Scientist: The surface this nanobody covers on its target, a protein-tyrosine-phosphatase from Actinomycetes, is a patch of loops and neighbouring helix.

The target sequence is: MIHVTFVCTGNICRSPMAERIFAEHVRREGLGDRVRVTSAGTHGYHVGDGADPRTDKVLEAAGYPTGHRAAQVGDDHLSADLVVPLDTGHDRILARLGVPAERRRLLRSFDPRADGDSVPDPYYGDVTDFELVRDQIEAAVPGLLDWVREN

The starting binder is: EVQLVESGGGLVRAGGSLRLSCAASLRTPDIYIIEFGWFRQDPGKEREFVAAIDWEFGSTSYPDSVKGRFTISKDNARNAVYLQMNNLKPEDTAVYYCAVDIIDTDDKSLKAYWGQGTQVTVSS

In silico complex, binder last:
């Protein structure tokens, strides 16, 4: 089973959204028996908490499931076949944690039309910032599915 | 591996100021410090985030409840952080905890360490 994990800071905004969206697309494509999707945070402040209410709101609005609980990056995530940092700061931390470059790919690198490397942190913004995060994640889904099909 | 020692708490009148200090004792150079933070907790309540500072880049964050009144700062040479608390209010009364998130570069793991806390009491 292929393990894909998404990593952001607190695992309440960006990476839970990526997990929920990608897991749903994996299910819709009939890949659920082949692909395991998780997410985690580089920081432990929110472990055990649910996702940010605005994360849940934009997921529900687009028909994606909710119910995420925050986790901190551990051995399970570090051993994933693909580790997907949401921004370059997360990528640097994963490198220091020993994840080799061939297993780390920035989320936006899967979107050939992306104009930047990082998904911005929406925490201090409003719902429209969370909608942008959702749109950027969705734009990366086809590339992520292609990666999973090829591996 | 990491010990955190807080100081600077005490009793102060509303409108007053206090400066908390937290010094980290590092036992090995195989540690990469990600972030220091300050948290506070009233008896019977959940711990509340107060301030954080990214160790490498120095960016800071605060909740609205303290923004503009509290300032976190660091001294990399001493492995220390400070919390300057101005215009204190009775609702700021709590035990204040210093915390650090690190990467242990020997075993490639994320670890968090917490201080034992220092009491801040703000009288009306």
């Amino acid at each position: 089973m292929i393990h894909v994990t998404f990593v952001c800071t607190g695992n309440i905004c960006r990476s839970p959204m990526a997990e929920r969206i990608f897991a749903e697309h994996v299910r819709r494509e009939g890949l659920g028996d082949r692909v395991r999707v998780t997410s985690a945070g580089t920081h432990g402040y929110h472990v055990g908490d649910g996702a940010d209410p605005r994360t849940d709101k934009v997921l529900e609005a687009a028909g994606y499931p909710t119910g995420h609980r925050a986790a901190q990056v551990g051995d399970d995530h570090l051993s994933a076949d693909l580790v997907v940092p949401l921004d370059t700061g997360h990528d640097r931390i994963l490198a220091r944690l020993g994840v080799p470059a061939e297993r780390r790919r920035l989320l936006r690198s899967f979107d050939p039309r992306a104009d930047g490397d990082s998904v911005p942190d929406p925490y201090y913004g409003d719902v429209t910032d969370f909608e942008l995060v959702r749109d950027q994640i969705e734009a990366a889904v086809p590339g992520l599915l292609d990666w999973v099909r090829e591996n | 591996e990491v010990q955190l020692v807080e100081s600077g708490g005490g009793l102060v009148r509303a409108g007053g100021s206090l400066r908390l200090s937290c010094a980290a004792s590092l036992r090995t150079p195989d540690i990469y410090i990600i972030e220091f933070g300050w948290f506070r907790q009233d008896p019977g309540k959940e711990r509340e985030f107060v301030a954080a500072i990214d160790w490498e880049f120095g960016s800071t964050s605060y909740p609205d409840s303290v923004k503009g009144r509290f300032t976190i700062s660091k001294d990399n040479a001493r492995n220390a952080v400070y919390l300057q608390m101005n215009n204190l209010k009775p609702e700021d009364t709590a035990v204040y905890y210093c915390a650090v998130d690190i990467i242990d570069t020997d075993d490639k793991s994320l670890k968090a360490y917490w201080g034992q806390g220092t009491q801040v009491t703000v009288s009306s």

Numbering runs sequentially along each chain, not by an antibody scheme. What is the evidence for each edit?

Colleague: Every structure and every effect on binding here is computed, not measured. Each trial edits the best binder so far, the incumbent, and is compared with it.

Scientist: Estimate whether D101→Q, in CDR3, improves, impairs or maintains binding.

Colleague: It is predicted to improve it, and is carried forward. The aspartate rests against target H43, whereas glutamine hydrogen-bonds to the target's G44 backbone and to Q72. An amide can donate hydrogen bonds where a carboxylate cannot, which may outweigh the loss of binder E35's bond to target H43.

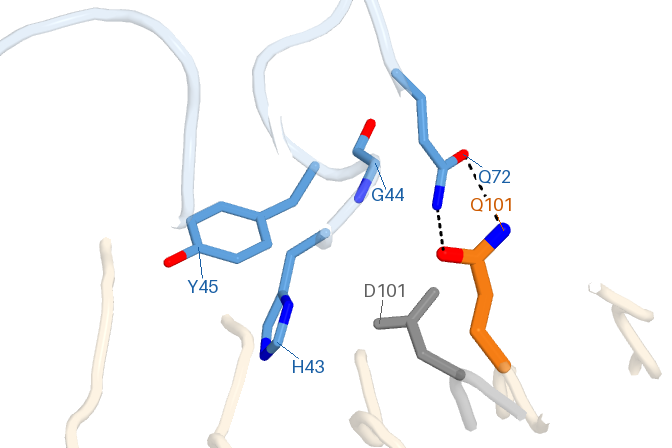
D101→Q beside target H43, G44, Y45 and Q72, with the old side chain gray, the new one orange and target residues blue. Dashes in these pictures mark polar contacts in a single prediction; the text follows the consensus of the predictions, so the two can differ.

Scientist: How would you describe the impact of D106→A, also in CDR3?

Colleague: Negligible, by prediction, so the incumbent stays. Neither side chain holds a lasting contact with the target, though binder E35 regains its bond to target H43.

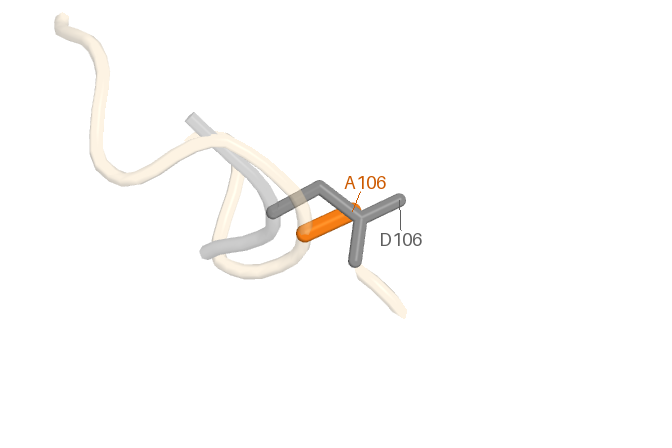
D106→A, with the old binder laid onto the new pose and no target residue near enough to draw.

Scientist: Does Q101→N weaken or strengthen the association?

Colleague: It does neither in the model, and glutamine stays. Asparagine keeps the bond to the target's G44 backbone and trades target Q72 for Y45, to which binder E35 also bonds. Either amide seems to suit this loop.

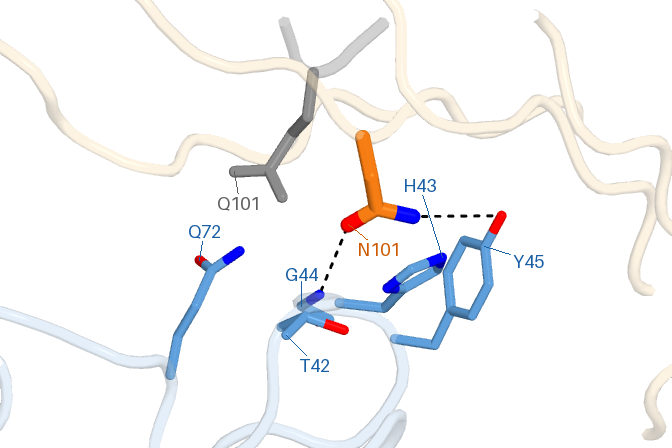
Q101→N beside target T42, H43, G44, Y45 and Q72.

Scientist: Is complex formation favoured or disfavoured by Y32→H/F36→M/T105→L/D106→A?

Colleague: Favoured, as computed, and all four are kept. In CDR1, H32 only grazes target R96, which the tyrosine lay against, and M36 newly brushes target Y45. In CDR3, L105 just reaches target R96, while A106 stays clear. Binder Q101 adds a backbone hydrogen bond to target Y45, and binder L110 now meets target I93. No single edit can take the credit.

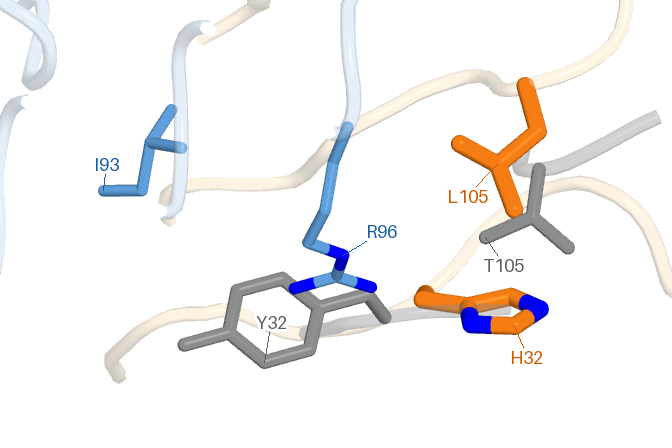
Y32→H and T105→L beside target I93 and R96.

Scientist: What is your estimate for S109→L, in CDR3?

Colleague: It is predicted to impair binding severely, and is dropped. Serine only skims target L97. The leucine variant has no reliable modelled placement, so contacts cannot explain the loss.

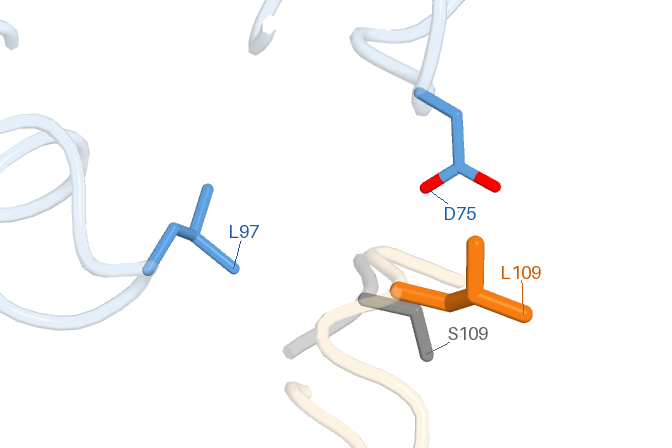
S109→L beside target D75 and L97.

Scientist: What impact does Q101→E/K111→R have?

Colleague: A negative one, by prediction, so neither is kept. Glutamate retains the bonds to target G44 and Q72, but loses the incumbent's bond to the target's T42 backbone and its contacts with Y45. Binder L110 also leaves target V73. Either side chain at binder position 111 just grazes target Q72. I suspect the acid, though the edits come together.

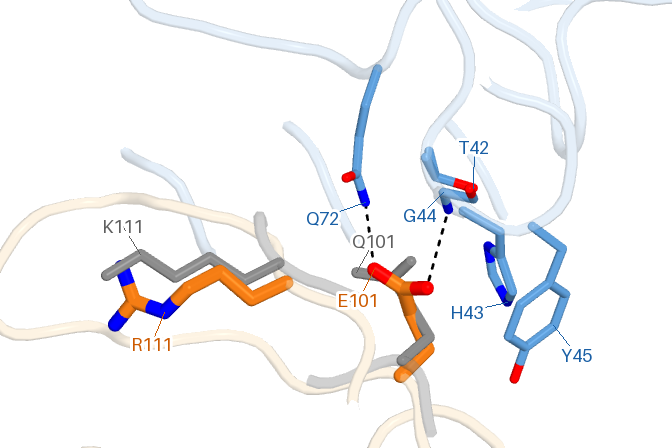
Q101→E/K111→R beside target T42, H43, G44, Y45 and Q72.

Scientist: Does M36→R/A99→V/L110→V/A112→S weaken or strengthen the association?

Colleague: It weakens it greatly in the model, and the incumbent stands. Beforehand, binder M36, A99 and A112 all border target Y45, and binder L110 nestles among target T42, Q72, V73, I93 and L97. Afterwards, no dependable arrangement emerges. Crowding the tyrosine or shortening the leucine could be responsible.

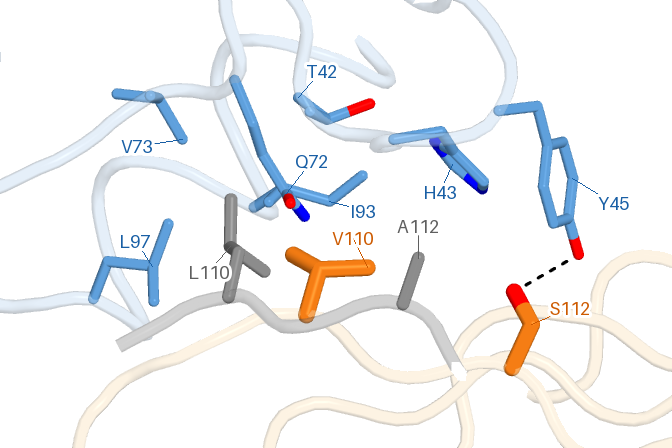
L110→V and A112→S beside target T42, H43, Y45, Q72, V73, I93 and L97.

Scientist: Is complex formation favoured or disfavoured by A112→P?

Colleague: Neither, as computed, so alanine stays. Proline, also compact and nonpolar, lies against target G44 and Y45 as alanine does. Binder K108 gains a hydrogen bond to the target's R96 backbone, without evident benefit.

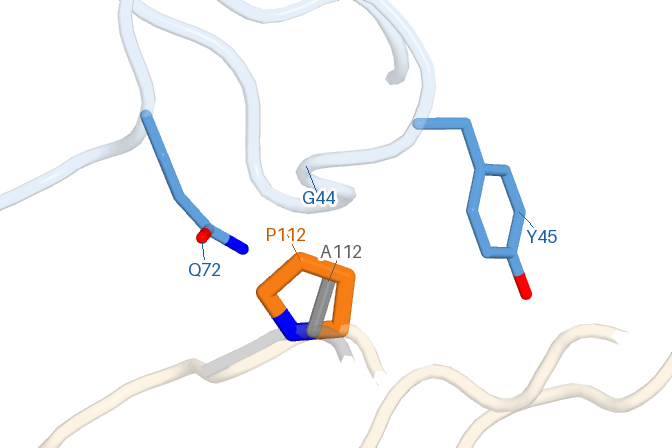
A112→P beside target G44, Y45 and Q72.

Scientist: Estimate what I34→L, in CDR1, does to binding.

Colleague: It is expected to improve it, and joins the incumbent. Isoleucine presses on target I93, while leucine lightly touches target H43, I93 and R96. The bond from binder K108 to the target's R96 backbone appears again. Moving the branch may let the loops settle differently, but the contacts offer no clear explanation.

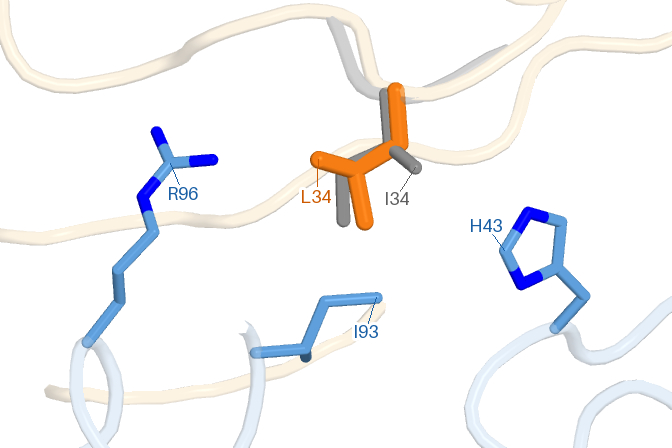
I34→L beside target H43, I93 and R96.

Scientist: How would you describe the impact of K111→R alone?

Colleague: Negligible, by prediction, and lysine stays. Both positive side chains merely brush target Q72. That points to Q101→E as the likelier cause of the earlier pair's loss.

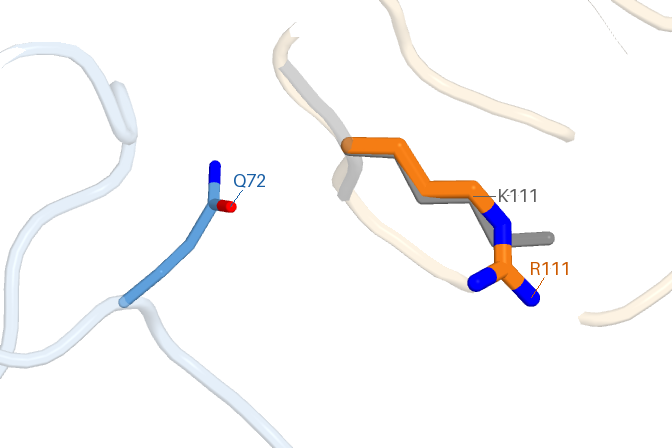
K111→R beside target Q72.

Scientist: Does I103→F, in CDR3, weaken or strengthen the association?

Colleague: It weakens it sharply in the model, and is discarded. Isoleucine sits against R96 and L97 on the target's helix. The variant cannot be placed with confidence, perhaps because the ring is too bulky there.

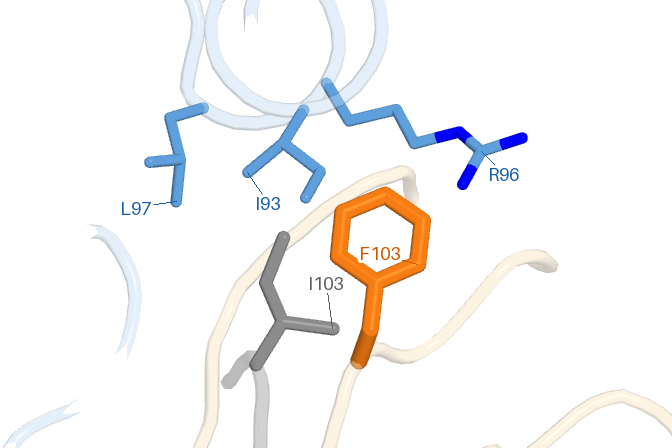
I103→F beside target I93, R96 and L97.

Scientist: Is complex formation favoured or disfavoured by F57→S/D107→R?

Colleague: Favoured, as computed, and both are carried forward. In CDR2, serine gives up phenylalanine's glancing contact with target R92. In CDR3, position 107 has no stable target partner before or after. The contacts do not explain this gain.

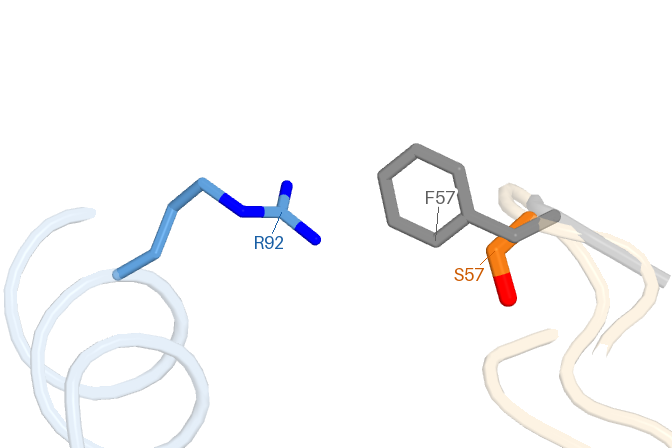
F57→S beside target R92.

Scientist: Would I103→V improve, impair or maintain binding?

Colleague: It is predicted to impair it greatly, so isoleucine stays. Valine, one carbon smaller, keeps target L97 but loses R96, and binder K108's bond to that residue's backbone goes too. With phenylalanine also faring badly, the site seems to demand a close fit in size and shape.

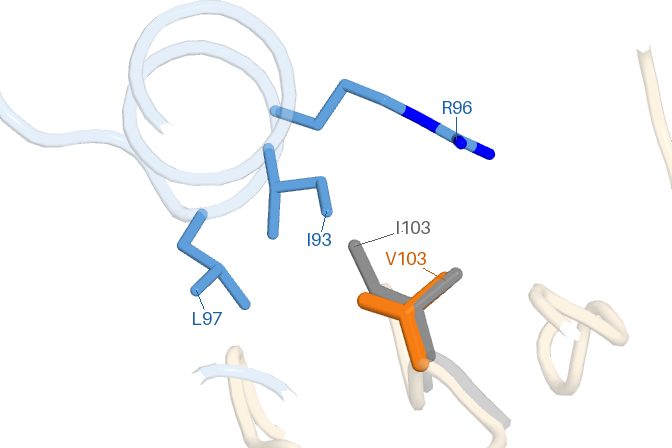
I103→V beside target I93, R96 and L97.

Scientist: What is the impact of V100→K/A112→Y, both in CDR3?

Colleague: Strongly negative, by prediction, and neither is kept. Binder V100 skims target Y45, and binder A112 lies against target G44 and Y45. The variant finds no trustworthy placement. A new charge or a large ring may disrupt this close approach, but their effects cannot be separated.

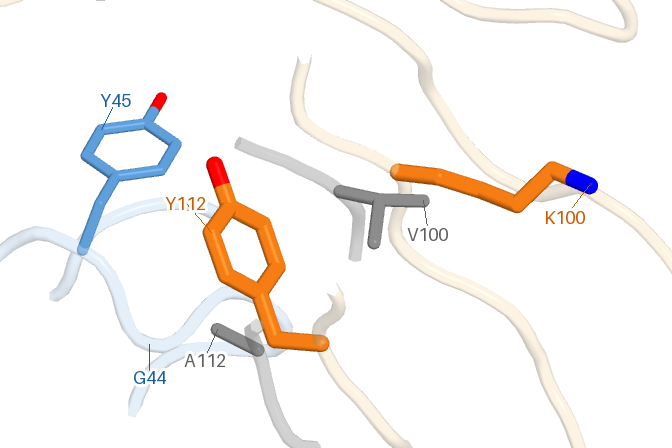
V100→K/A112→Y beside target G44 and Y45.

Scientist: Does E35→S/S61→G weaken or strengthen the association?

Colleague: It strengthens it in the model, and both are kept. In CDR1, glutamate leans on target H43 and has a backbone hydrogen bond to target Y45. Serine retains that bond and adds hydrogen bonds to both residues, so a small hydroxyl may fit better than a long acid. In CDR2, G61 has less contact with target Y124 than serine does, while binder F49 gains contact with target Y123. Either edit could contribute.

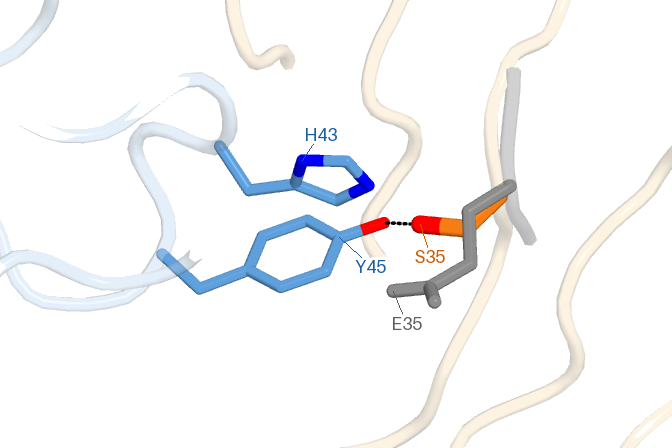
E35→S beside target H43 and Y45.

Scientist: Is complex formation favoured or disfavoured by L110→F?

Colleague: Heavily disfavoured, as computed, so leucine stays. It fits among target T42, Q72, V73, I93 and L97, whereas the variant yields no convincing complex. A rigid ring plausibly overfills that space.

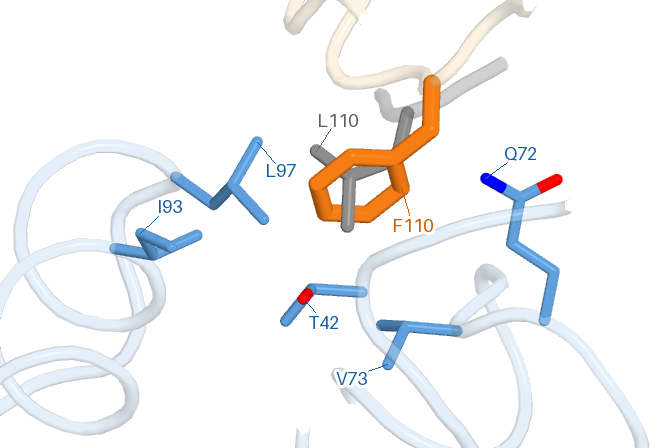
L110→F beside target T42, Q72, V73, I93 and L97.

Scientist: Which design comes out best overall?

Colleague: The one carrying Y32→H/I34→L/E35→S/F36→M/F57→S/S61→G/D101→Q/T105→L/D106→A/D107→R. It is predicted to bind far better than the start, with a confidently modelled interface.

Its sequence is: EVQLVESGGGLVRAGGSLRLSCAASLRTPDIHILSMGWFRQDPGKEREFVAAIDWESGSTGYPDSVKGRFTISKDNARNAVYLQMNNLKPEDTAVYYCAVQIIDLARKSLKAYWGQGTQVTVSS

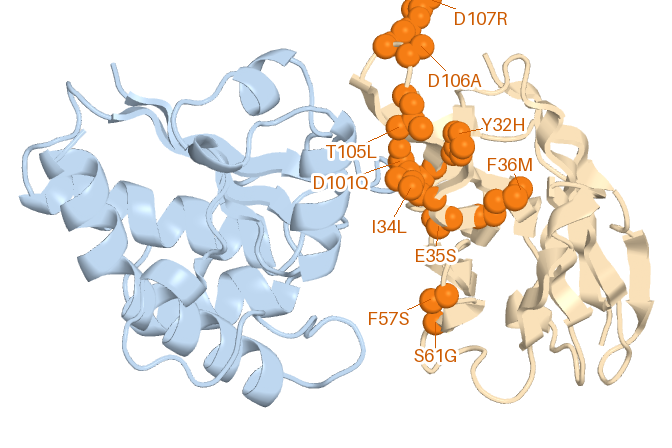
The whole final complex, with the target pale blue, the binder pale orange and side chains that differ from the start as orange spheres.

Scientist: So what does this target want from a binder?

Colleague: Along the target loop from T42 to H46, the predictions favour neutral hydrogen-bonding partners: an amide at binder position 101 and, less certainly, serine at 35. Binder F39, A99, A112 and W114 gather around target Y45, with alanine or proline acceptable at 112. Nearby, binder L34 meets target H43, and the binder's framework F49 covers target Y123 and Y124.

Towards the target's helix, they favour closely fitted aliphatic side chains, isoleucine at binder position 103 and leucine at 110, with binder K108 bonding to the target's R96 backbone. They argue against phenylalanine at 103 or 110, valine at 103 and leucine at 109. On evidence from combined edits, they also discourage an acid at 101 and added bulk or charge around target Y45.